# Design review: a minibinder against a TACK group retroviral-like aspartic protease

Target protease, possibly a single domain: MKAEQAAANVELKSKGKTVRLKALVDTGASRSVIFKELADRLEALIPLDEPYELRTAEKYGRLRIVGRALVKVVFQGVKVPGRVAFEVAENLREGVQLIIGRPEMDA

Starting binder, 90 residues: SEEEEKFIQLMGLFFLVLHAFMYASGLKDEESREEAKELLKFLYKLLDKIKKEAEKFDDKSHKEKFKELEELLEKYILVDNKEDEEDEEQ

This is the structural model for those sequences.
Amino acid sequence: MKAEQAAANVELKSKGKTVRLKALVDTGASRSVIFKELADRLEALIPLDEPYELRTAEKYGRLRIVGRALVKVVFQGVKVPGRVAFEVAENLREGVQLIIGRPEMDA
Amino acid sequence: SEEEEKFIQLMGLFFLVLHAFMYASGLKDEESREEAKELLKFLYKLLDKIKKEAEKFDDKSHKEKFKELEELLEKYILVDNKEDEEDEEQ
């Protein structure tokens, strides 16, 4: 059986707030996406003027991207230097608050 | 398996650091340029680790995943063409 997903413990930090969660690493995902409610809790949501639809693999459906979130990340105890910008989705499936996927490649 | 889970987690870390690299590289200030150089060094060290972990599986699938990550990084470096010694072009 080929495994293309794994859970990972992450800490997200913004403006003095810290949220700890299990993220879903998905090597087949074309973007990294954070749930809007989580971005709101971190006070990290930067709204887009023009929300758009992101088509994913069938497993996540169509995501409505409403903003970006710029946060500091600790991944499995490893501090990622600098800040990571996530796309913020209004709708994620139950139990998934953060998807870590492949950065977008050239078309 | 626990080894498979760890390998995918390493790929996830690579993706996150690459995201940070792309963000820093898109900024023009000197501090961001220095951060991008540090992130690039981190990415190369991570690639070495991923290569070694992929070898433990002794299969085509994990070797191909490593090669995809290597190519992804090289592609971004070539397009950017602003890094000093990290340019892989010969």
């Amino acid at each position: 059986m080929k495994a293309e997903q794994a859970a990972a413990n992450v800490e997200l930090k913004s403006k003095g707030k810290t949220v700890r969660l299990k993220a879903l690493v998905d090597t087949g995902a074309s973007r990294s996406v954070i749930f809007k409610e989580l971005a709101d809790r971190l006070e990290a949501l930067i709204p887009l003027d023009e929300p758009y639809e992101l088509r994913t693999a069938e497993k996540y459906g169509r995501l409505r991207i409403v903003g970006r979130a710029l946060v500091k990340v600790v991944f499995q105890g490893v501090k990622v230097p600098g800040r990571v910008a996530f796309e913020v989705a209004e709708n994620l499936r139950e139990g998934v608050q953060l998807i870590i996927g492949r950065p977008e490649m050239d078309a | 398996s626990e080894e498979e889970e760890k390998f995918i987690q390493l790929m996830g870390l690579f993706f996150l650091v690459l995201h940070a690299f792309m963000y820093a590289s898109g900024l023009k200030d000197e501090e961001s340029r220095e951060e991008a150089k540090e992130l690039l060094k981190f990415l190369y060290k991570l690639l070495d680790k991923i290569k070694k972990e992929a070898e433990k599986f002794d299969d085509k699938s994990h070797k191909e995943k490593f090669k995809e990550l290597e190519e992804l990084l090289e592609k971004y470096i070539l397009v950017d063409n602003k890094e000093d010694e990290e340019d892989e072009e010969q």

The site combined the target's N-terminal segment, a hydrophobic surface around Phe75, Val80, Phe86 and Ile100, and loops carrying Pro81, Arg102 and Pro103. The binder's first helix made most of the contacts, while its second and third helices reached the loops.

All structures and outcomes were computed rather than measured, with changes in binding reflecting how a structure prediction model judged each interface. Each variant was made from, and compared with, the best design so far, called the incumbent. Residues below belong to the binder unless assigned to the target.

## Variant 1: lysine in place of Ser61, tyrosine in place of His62

Neither original residue, both in helix 3, had a steady target contact. The variant was predicted to bind about as well as the starting design, which remained the incumbent. Lys61 formed a salt bridge with target Glu4, while Tyr62 found no partner. Glu68 lost its bridge to target Arg102, perhaps offsetting the gain.

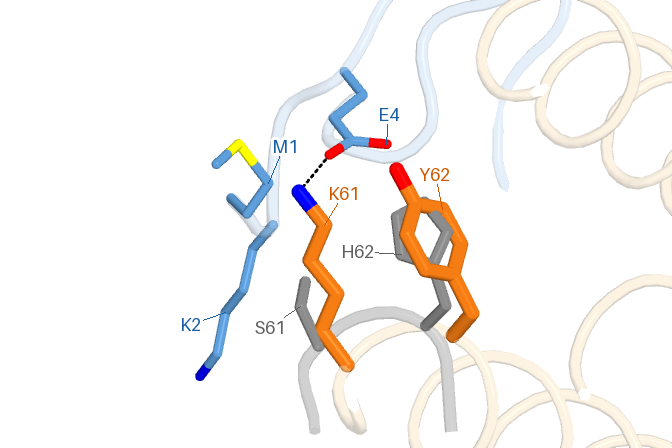
Lysine in place of Ser61 and tyrosine in place of His62 appear with target Met1, Lys2 and Glu4 (old side chains gray, new orange, target blue). Each close-up shows one of several predicted models, with close polar atoms joined by dashes; the text counts only contacts that most of the models share.

## Variant 2: tyrosine in place of both Ile8 and Ala20

In helix 1, Ile8 nestled against target Glu4, Gln5, Ala6 and Val25, while Ala20 grazed the target's Pro81 loop. In the model, these mutations left the binder far worse at binding. Tyr8 hydrogen-bonded to the backbone of target Ala3 but lacked the packing on target Gln5, Ala6 and Val25. Tyr20 met target Gly82 and Arg83, and Phe15 and His19 lost contacts. Either bulky ring may have unseated the helix.

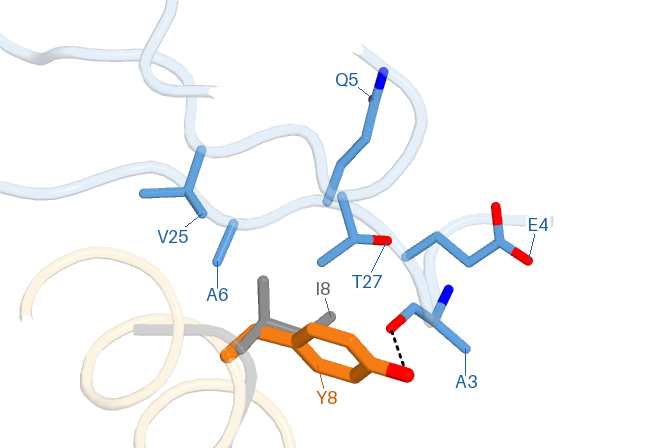
Tyrosine in place of Ile8 is shown with target Ala3 to Ala6, Val25 and Thr27.

## Variant 3: glutamine in place of Met11, glycine in place of Lys65

Met11 in helix 1 rested on target Thr27, and Lys65 in helix 3 had no steady contact. Predicted binding was essentially unchanged. Gln11 still reached target Thr27, suggesting that a neutral polar side chain of similar length could serve there.

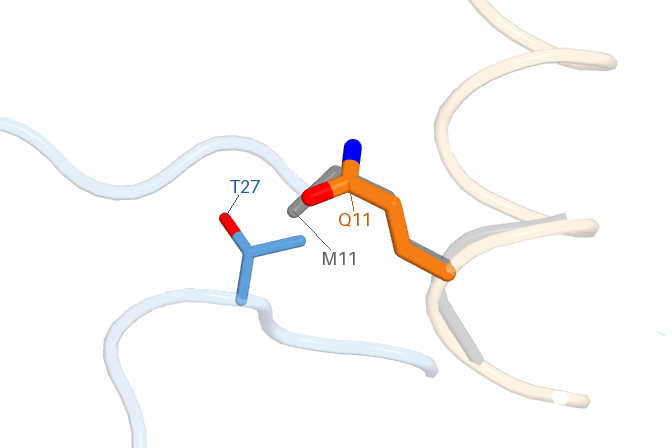
Glutamine in place of Met11 appears beside target Thr27.

## Variant 4: histidine in place of Glu68, phenylalanine in place of Leu72

In helix 3, Glu68 formed a salt bridge with target Arg102, and Leu72 skimmed target Pro103. The variant was expected to bind about as well as the incumbent. His68 hardly reached the arginine, whereas Phe72 leaned on target Met105. New hydrophobic packing may have balanced the lost charge pair.

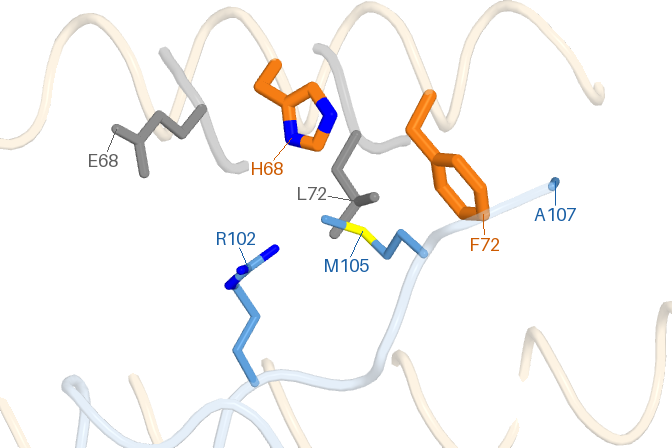
Histidine in place of Glu68 and phenylalanine in place of Leu72 appear with target Arg102 and Met105, the old binder overlaid on the new pose.

## Variant 5: tyrosine in place of His62, methionine in place of Leu72

His62 had no steady partner, and Leu72 only brushed target Pro103. In the model, the pair left the binder better at binding, and this variant became the incumbent.

Tyr62 packed against target Met1, which Phe7 and Ser61 now also engaged. Met72 lay along target Arg102 and Met105, although Tyr76 lost its hydrogen bond to target Glu104. Helix 3 had plausibly gained support at two separate points. Neither mutation could take sole credit, and Tyr62 had made no such contact in variant 1.

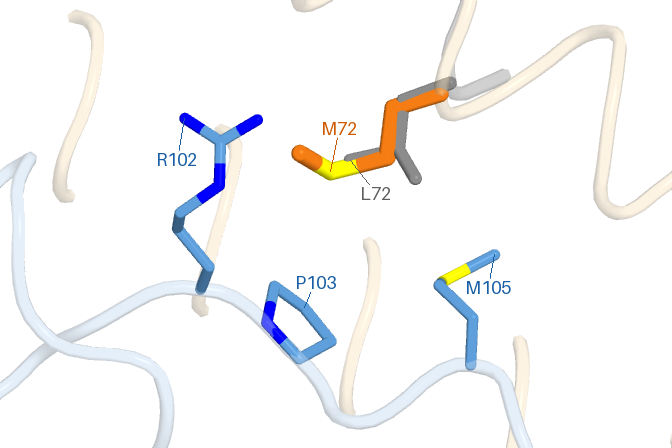
Methionine in place of Leu72 is shown with target Arg102, Pro103 and Met105.

## Variant 6: threonine in place of Leu18, leucine in place of Ala20, aspartate in place of Glu35

Leu18 in helix 1 covered target Pro103, Ala20 grazed the target's Pro81 loop, and Glu35 in helix 2 hydrogen-bonded to the backbone of target Gly82. Predicted binding was impaired. Thr18 touched target Pro103 and Met105, and Leu20 reached target Val84, but the shorter Asp35 lost contact. Leu16 and Val17 both left target Val80, possibly because added bulk at position 20 displaced that loop.

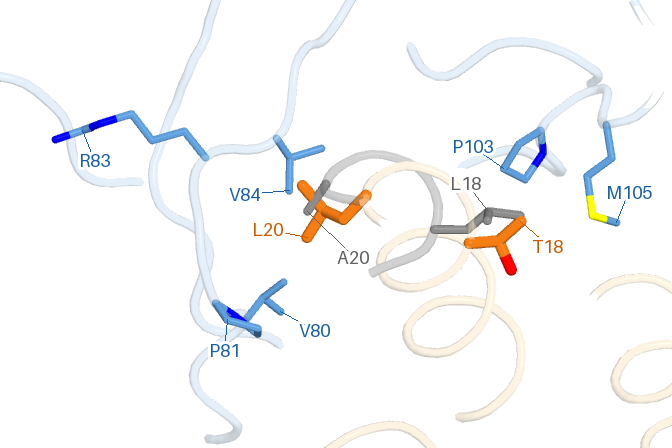
Leucine in place of Ala20 and threonine in place of Leu18 appear with target Val80, Val84, Pro103 and Met105.

## Variant 7: serine in place of His19, leucine in place of Phe42, glutamate in place of Met72

His19 in helix 1 hydrogen-bonded to target Ser32 and touched target Val84 and Pro103. Phe42 in helix 2 met target Pro81, and Met72 lay on target Arg102 and Met105. The variant was predicted to bind about as well as the incumbent. Ser19 bonded to the backbone of target Ala85, Leu42 kept the proline contact, and Glu72 formed a salt bridge with target Arg102. These polar interactions may have compensated for lost packing.

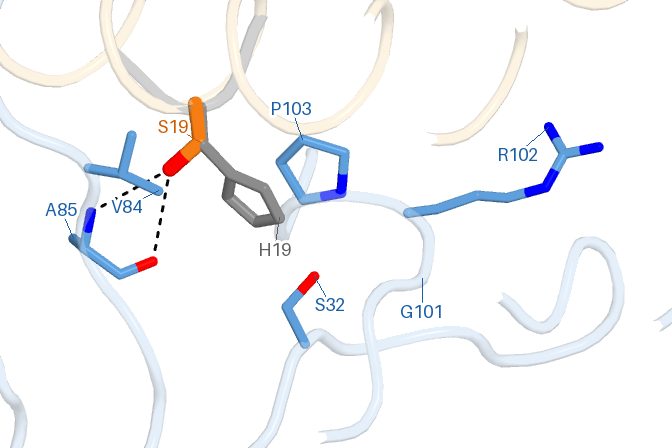
Serine in place of His19 is shown with target Ser32, Val84, Ala85 and Pro103.

## Variant 8: lysine in place of Gln9, arginine in place of Glu71

Gln9 in helix 1 hydrogen-bonded to the backbone of target Ala7 and touched target Phe75, while Glu71 in helix 3 had no steady contact. In the model, the binder appeared no better or worse at binding. Lys9 traded the bond for packing along target Ala6, Phe75 and Gln76, probably through its long aliphatic stem. Arg71 remained unengaged.

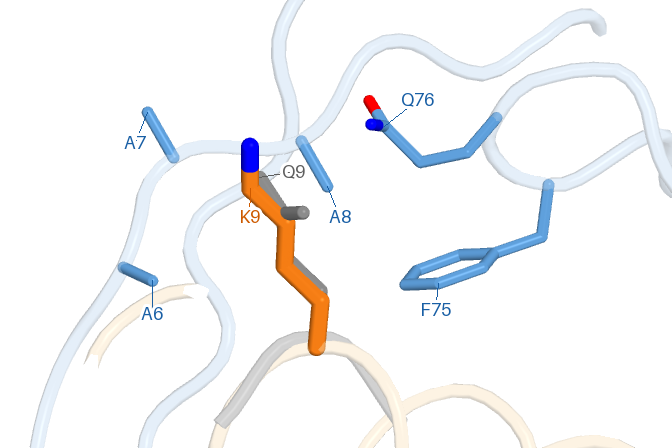
Lysine in place of Gln9 appears with target Ala6 to Ala8, Phe75 and Gln76.

## Variant 9: glutamine in place of Leu13, lysine in place of Glu35

Leu13 in helix 1 sat against target Phe75 and Val78, and Glu35 bonded to target Gly82. Computed binding was impaired. Gln13 retained only target Phe75, while Lys35 touched target Pro81 and Gly82 without the hydrogen bond. Several contacts with target Met1 also disappeared. A polar amide probably suited the hydrophobic patch less well than leucine, though either mutation could have been responsible.

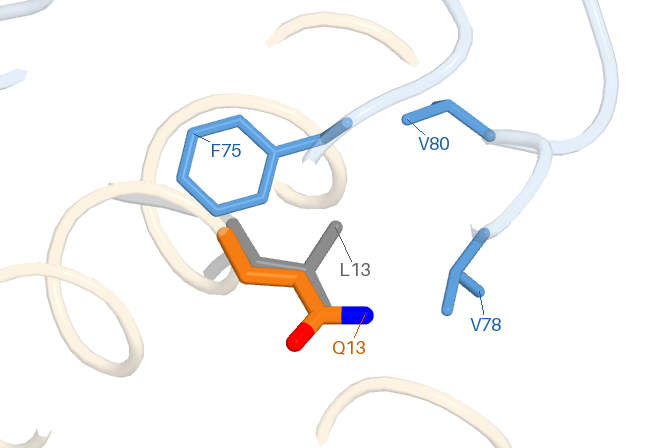
Glutamine in place of Leu13 is shown with target Phe75, Val78 and Val80.

## Variant 10: tryptophan in place of Leu18, isoleucine in place of Leu39, proline in place of Asp59

Leu18 rested on target Pro103, and Leu39 in helix 2 on target Pro81. Asp59, in a loop, hydrogen-bonded to the backbone of target Met1. The variant was predicted to bind worse. Both target prolines stayed in contact, but Pro59 lost the bond. Trp18 reached target Met105 as Met22 lost it, suggesting that the large ring competed with its neighbor.

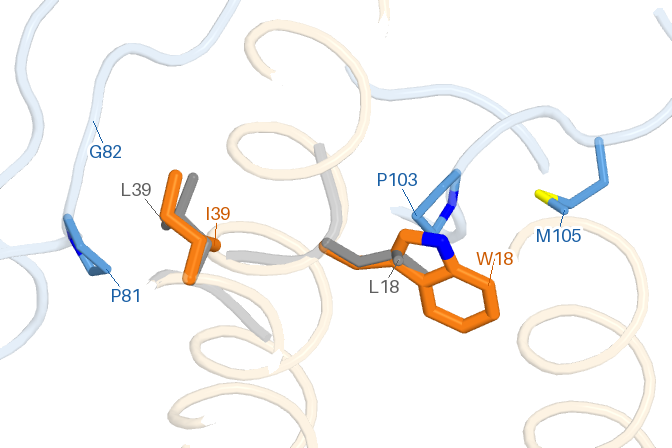
Tryptophan in place of Leu18 and isoleucine in place of Leu39 appear with target Pro81, Gly82, Pro103 and Met105.

## Variant 11: glutamate in place of Leu13, tyrosine in place of Leu39, asparagine in place of Asp59

Leu13 touched target Phe75 and Val78, Leu39 met target Pro81, and Asp59 bonded to target Met1. In the model, these mutations left the binder worse at binding. Glu13 kept both neighbors, Tyr39 added target Gly82, and Asn59 lost contact. Holding a carboxylate against nonpolar side chains was a likely cost, since it must shed water without gaining a charged partner, but this mutation was not tested alone.

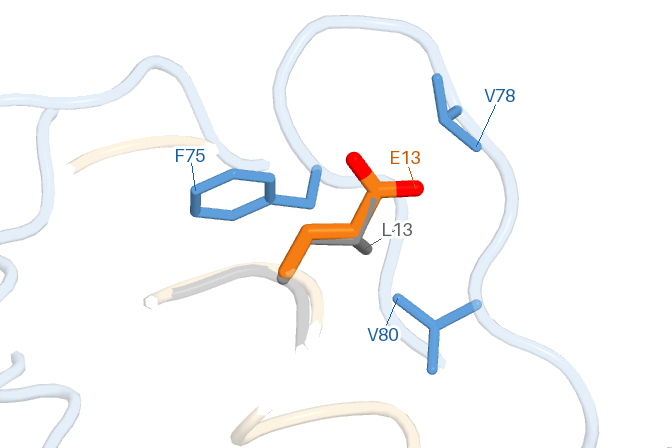
Glutamate in place of Leu13 is shown with target Phe75, Val78 and Val80.

## Variant 12: phenylalanine in place of Glu5, lysine in place of Ile8, aspartate in place of Met11

Along helix 1, Glu5 brushed target Ala6 and Ala7, Ile8 fitted against target Ala3 to Ala6 and Val25, and Met11 met target Thr27. Predicted binding was severely impaired. All three replacements made only glancing contacts, Gln9 lost its hydrogen bond, and Phe15 left target Ile100. Charges at two packing positions probably loosened the helix. Together with variant 2, this suggested that Ile8 was an anchor.

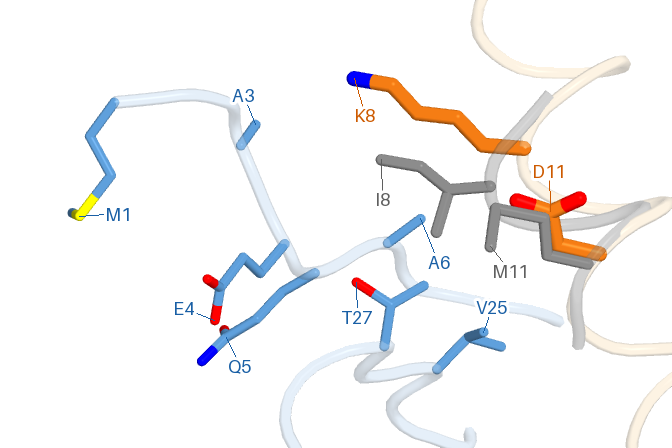
Lysine in place of Ile8 and aspartate in place of Met11 appear with target Ala3 to Ala6, Val25 and Thr27.

## Variant 13: tyrosine in place of Leu13, glutamate in place of Asp59, alanine in place of Ser61

Leu13 lay on target Phe75 and Val78, while Asp59 and Ser61 bonded to the backbone of target Met1. The variant was expected to bind about as well as the incumbent. Both bonds vanished, but Tyr13 kept leucine's partners, added target Val80 and hydrogen-bonded to the backbone of target Lys79. Its ring apparently supplied the nonpolar surface that glutamine and glutamate lacked.

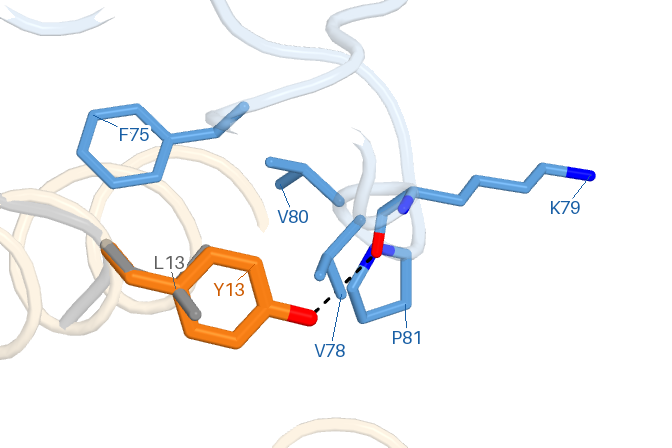
Tyrosine in place of Leu13 is shown with target Phe75 and Val78 to Pro81.

## Variant 14: isoleucine in place of Leu18, tryptophan in place of Tyr23, phenylalanine in place of Tyr62

Leu18 and Tyr23 in helix 1 touched target Pro103 and Leu70 respectively, and Tyr62 met target Met1. In the model, the binder appeared worse at binding. Ile18 kept its contact and Trp23 added target Ala85, but Phe62 disengaged, and His19 and Met22 each lost packing. These losses may have outweighed the gain, although the contacts did not single out a cause.

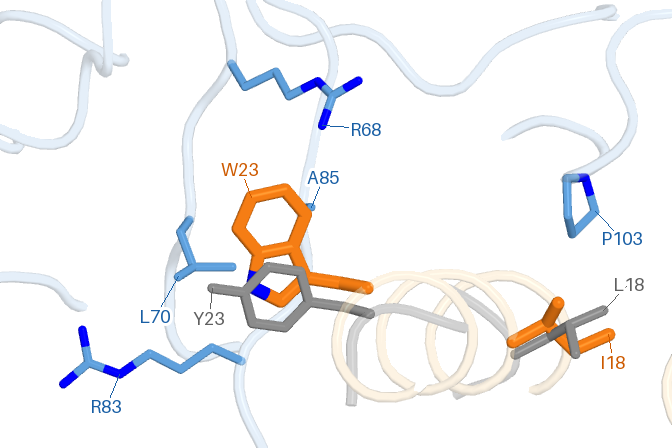
Tryptophan in place of Tyr23 and isoleucine in place of Leu18 appear with target Leu70, Ala85 and Pro103.

## Variant 15: lysine in place of Gln9, glutamate in place of Tyr23

Gln9 engaged target Ala7 and Phe75, and Tyr23 leaned on target Leu70. Computed binding was essentially unchanged, so variant 5 remained the incumbent. Lys9 again lay along target Phe75 and Gln76. Glu23 kept the leucine contact and formed a salt bridge with target Arg68, which probably made a charge acceptable there.

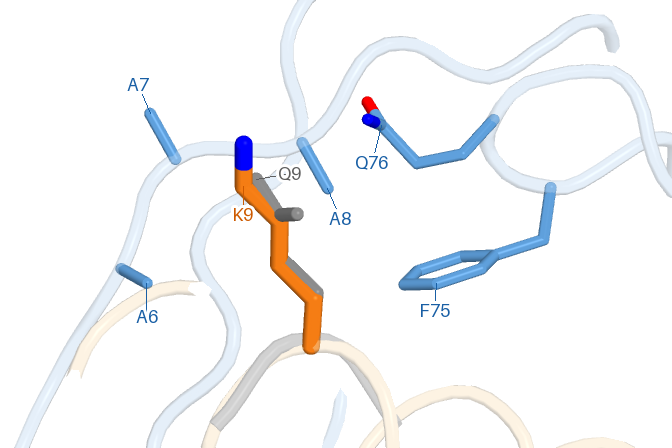
Lysine in place of Gln9 is shown with target Ala7, Phe75 and Gln76.

## Variant 16: tryptophan in place of Phe15, asparagine in place of His19, alanine in place of Leu39

Phe15 in helix 1 sat against target Thr27 and Ile100 to Pro103. His19 engaged target Ser32, Val84 and Pro103, and Leu39 touched target Pro81. The variant was predicted to bind better and became the incumbent.

Trp15 kept phenylalanine's partners and extended to target Val25 and Asp26. Asn19 stayed on target Val84 and bonded to the backbone of target Ala85. Ala39 scarcely reached target Pro81, while Glu35 gained a salt bridge with target Arg83. The larger indole plausibly filled the site more completely, perhaps helped by the two smaller side chains, but their contributions were not separated.

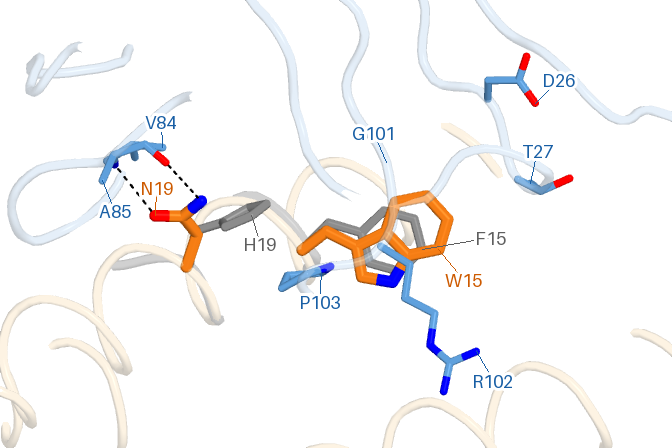
Tryptophan in place of Phe15 and asparagine in place of His19 appear with target Asp26, Thr27, Val84, Ala85 and Gly101 to Pro103.

## The resulting design

Variant 16 was the best overall, with a confidently modelled interface and better predicted binding than the start. It carried Tyr62 and Met72 from variant 5, together with Trp15, Asn19 and Ala39.

Final sequence: SEEEEKFIQLMGLFWLVLNAFMYASGLKDEESREEAKEALKFLYKLLDKIKKEAEKFDDKSYKEKFKELEEMLEKYILVDNKEDEEDEEQ

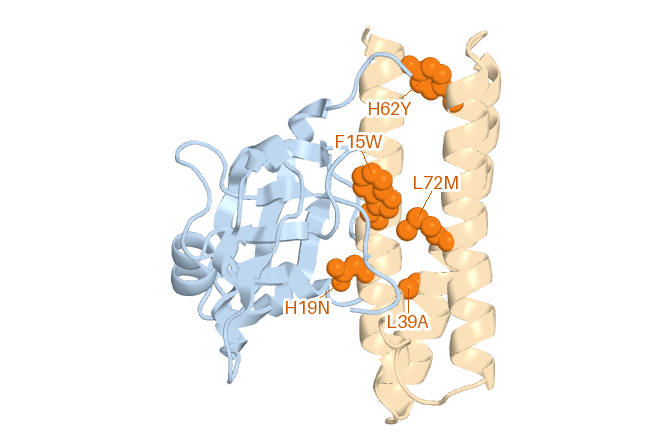
The final complex shows the target in pale blue and the binder in pale orange, with mutated side chains as orange spheres.

## What this target wanted from a binder

The predictions favored a hydrophobic face on helix 1: isoleucine at position 8 against target Ala6 and Val25, leucine or tyrosine at 13 against target Phe75 and Val78, and a large aromatic at 15 between target Thr27 and Pro103. Leu16, never mutated, completed that face against target Phe86 and Ile100.

Around this core, they favored a hydrogen-bonding side chain at 19, glutamate at 35 beside target Gly82 and Arg83, and Tyr62 paired with Met72 to reach target Met1 and Arg102. Long or suitably partnered charged residues were tolerated at 9, 23 and 72.

Because mutations always came in groups, the warnings remained inferences. The predictions disfavored variants that replaced Leu18, enlarged Ala20, put glutamine or glutamate at 13, or, most strongly, placed a bulky ring or a charge at 8.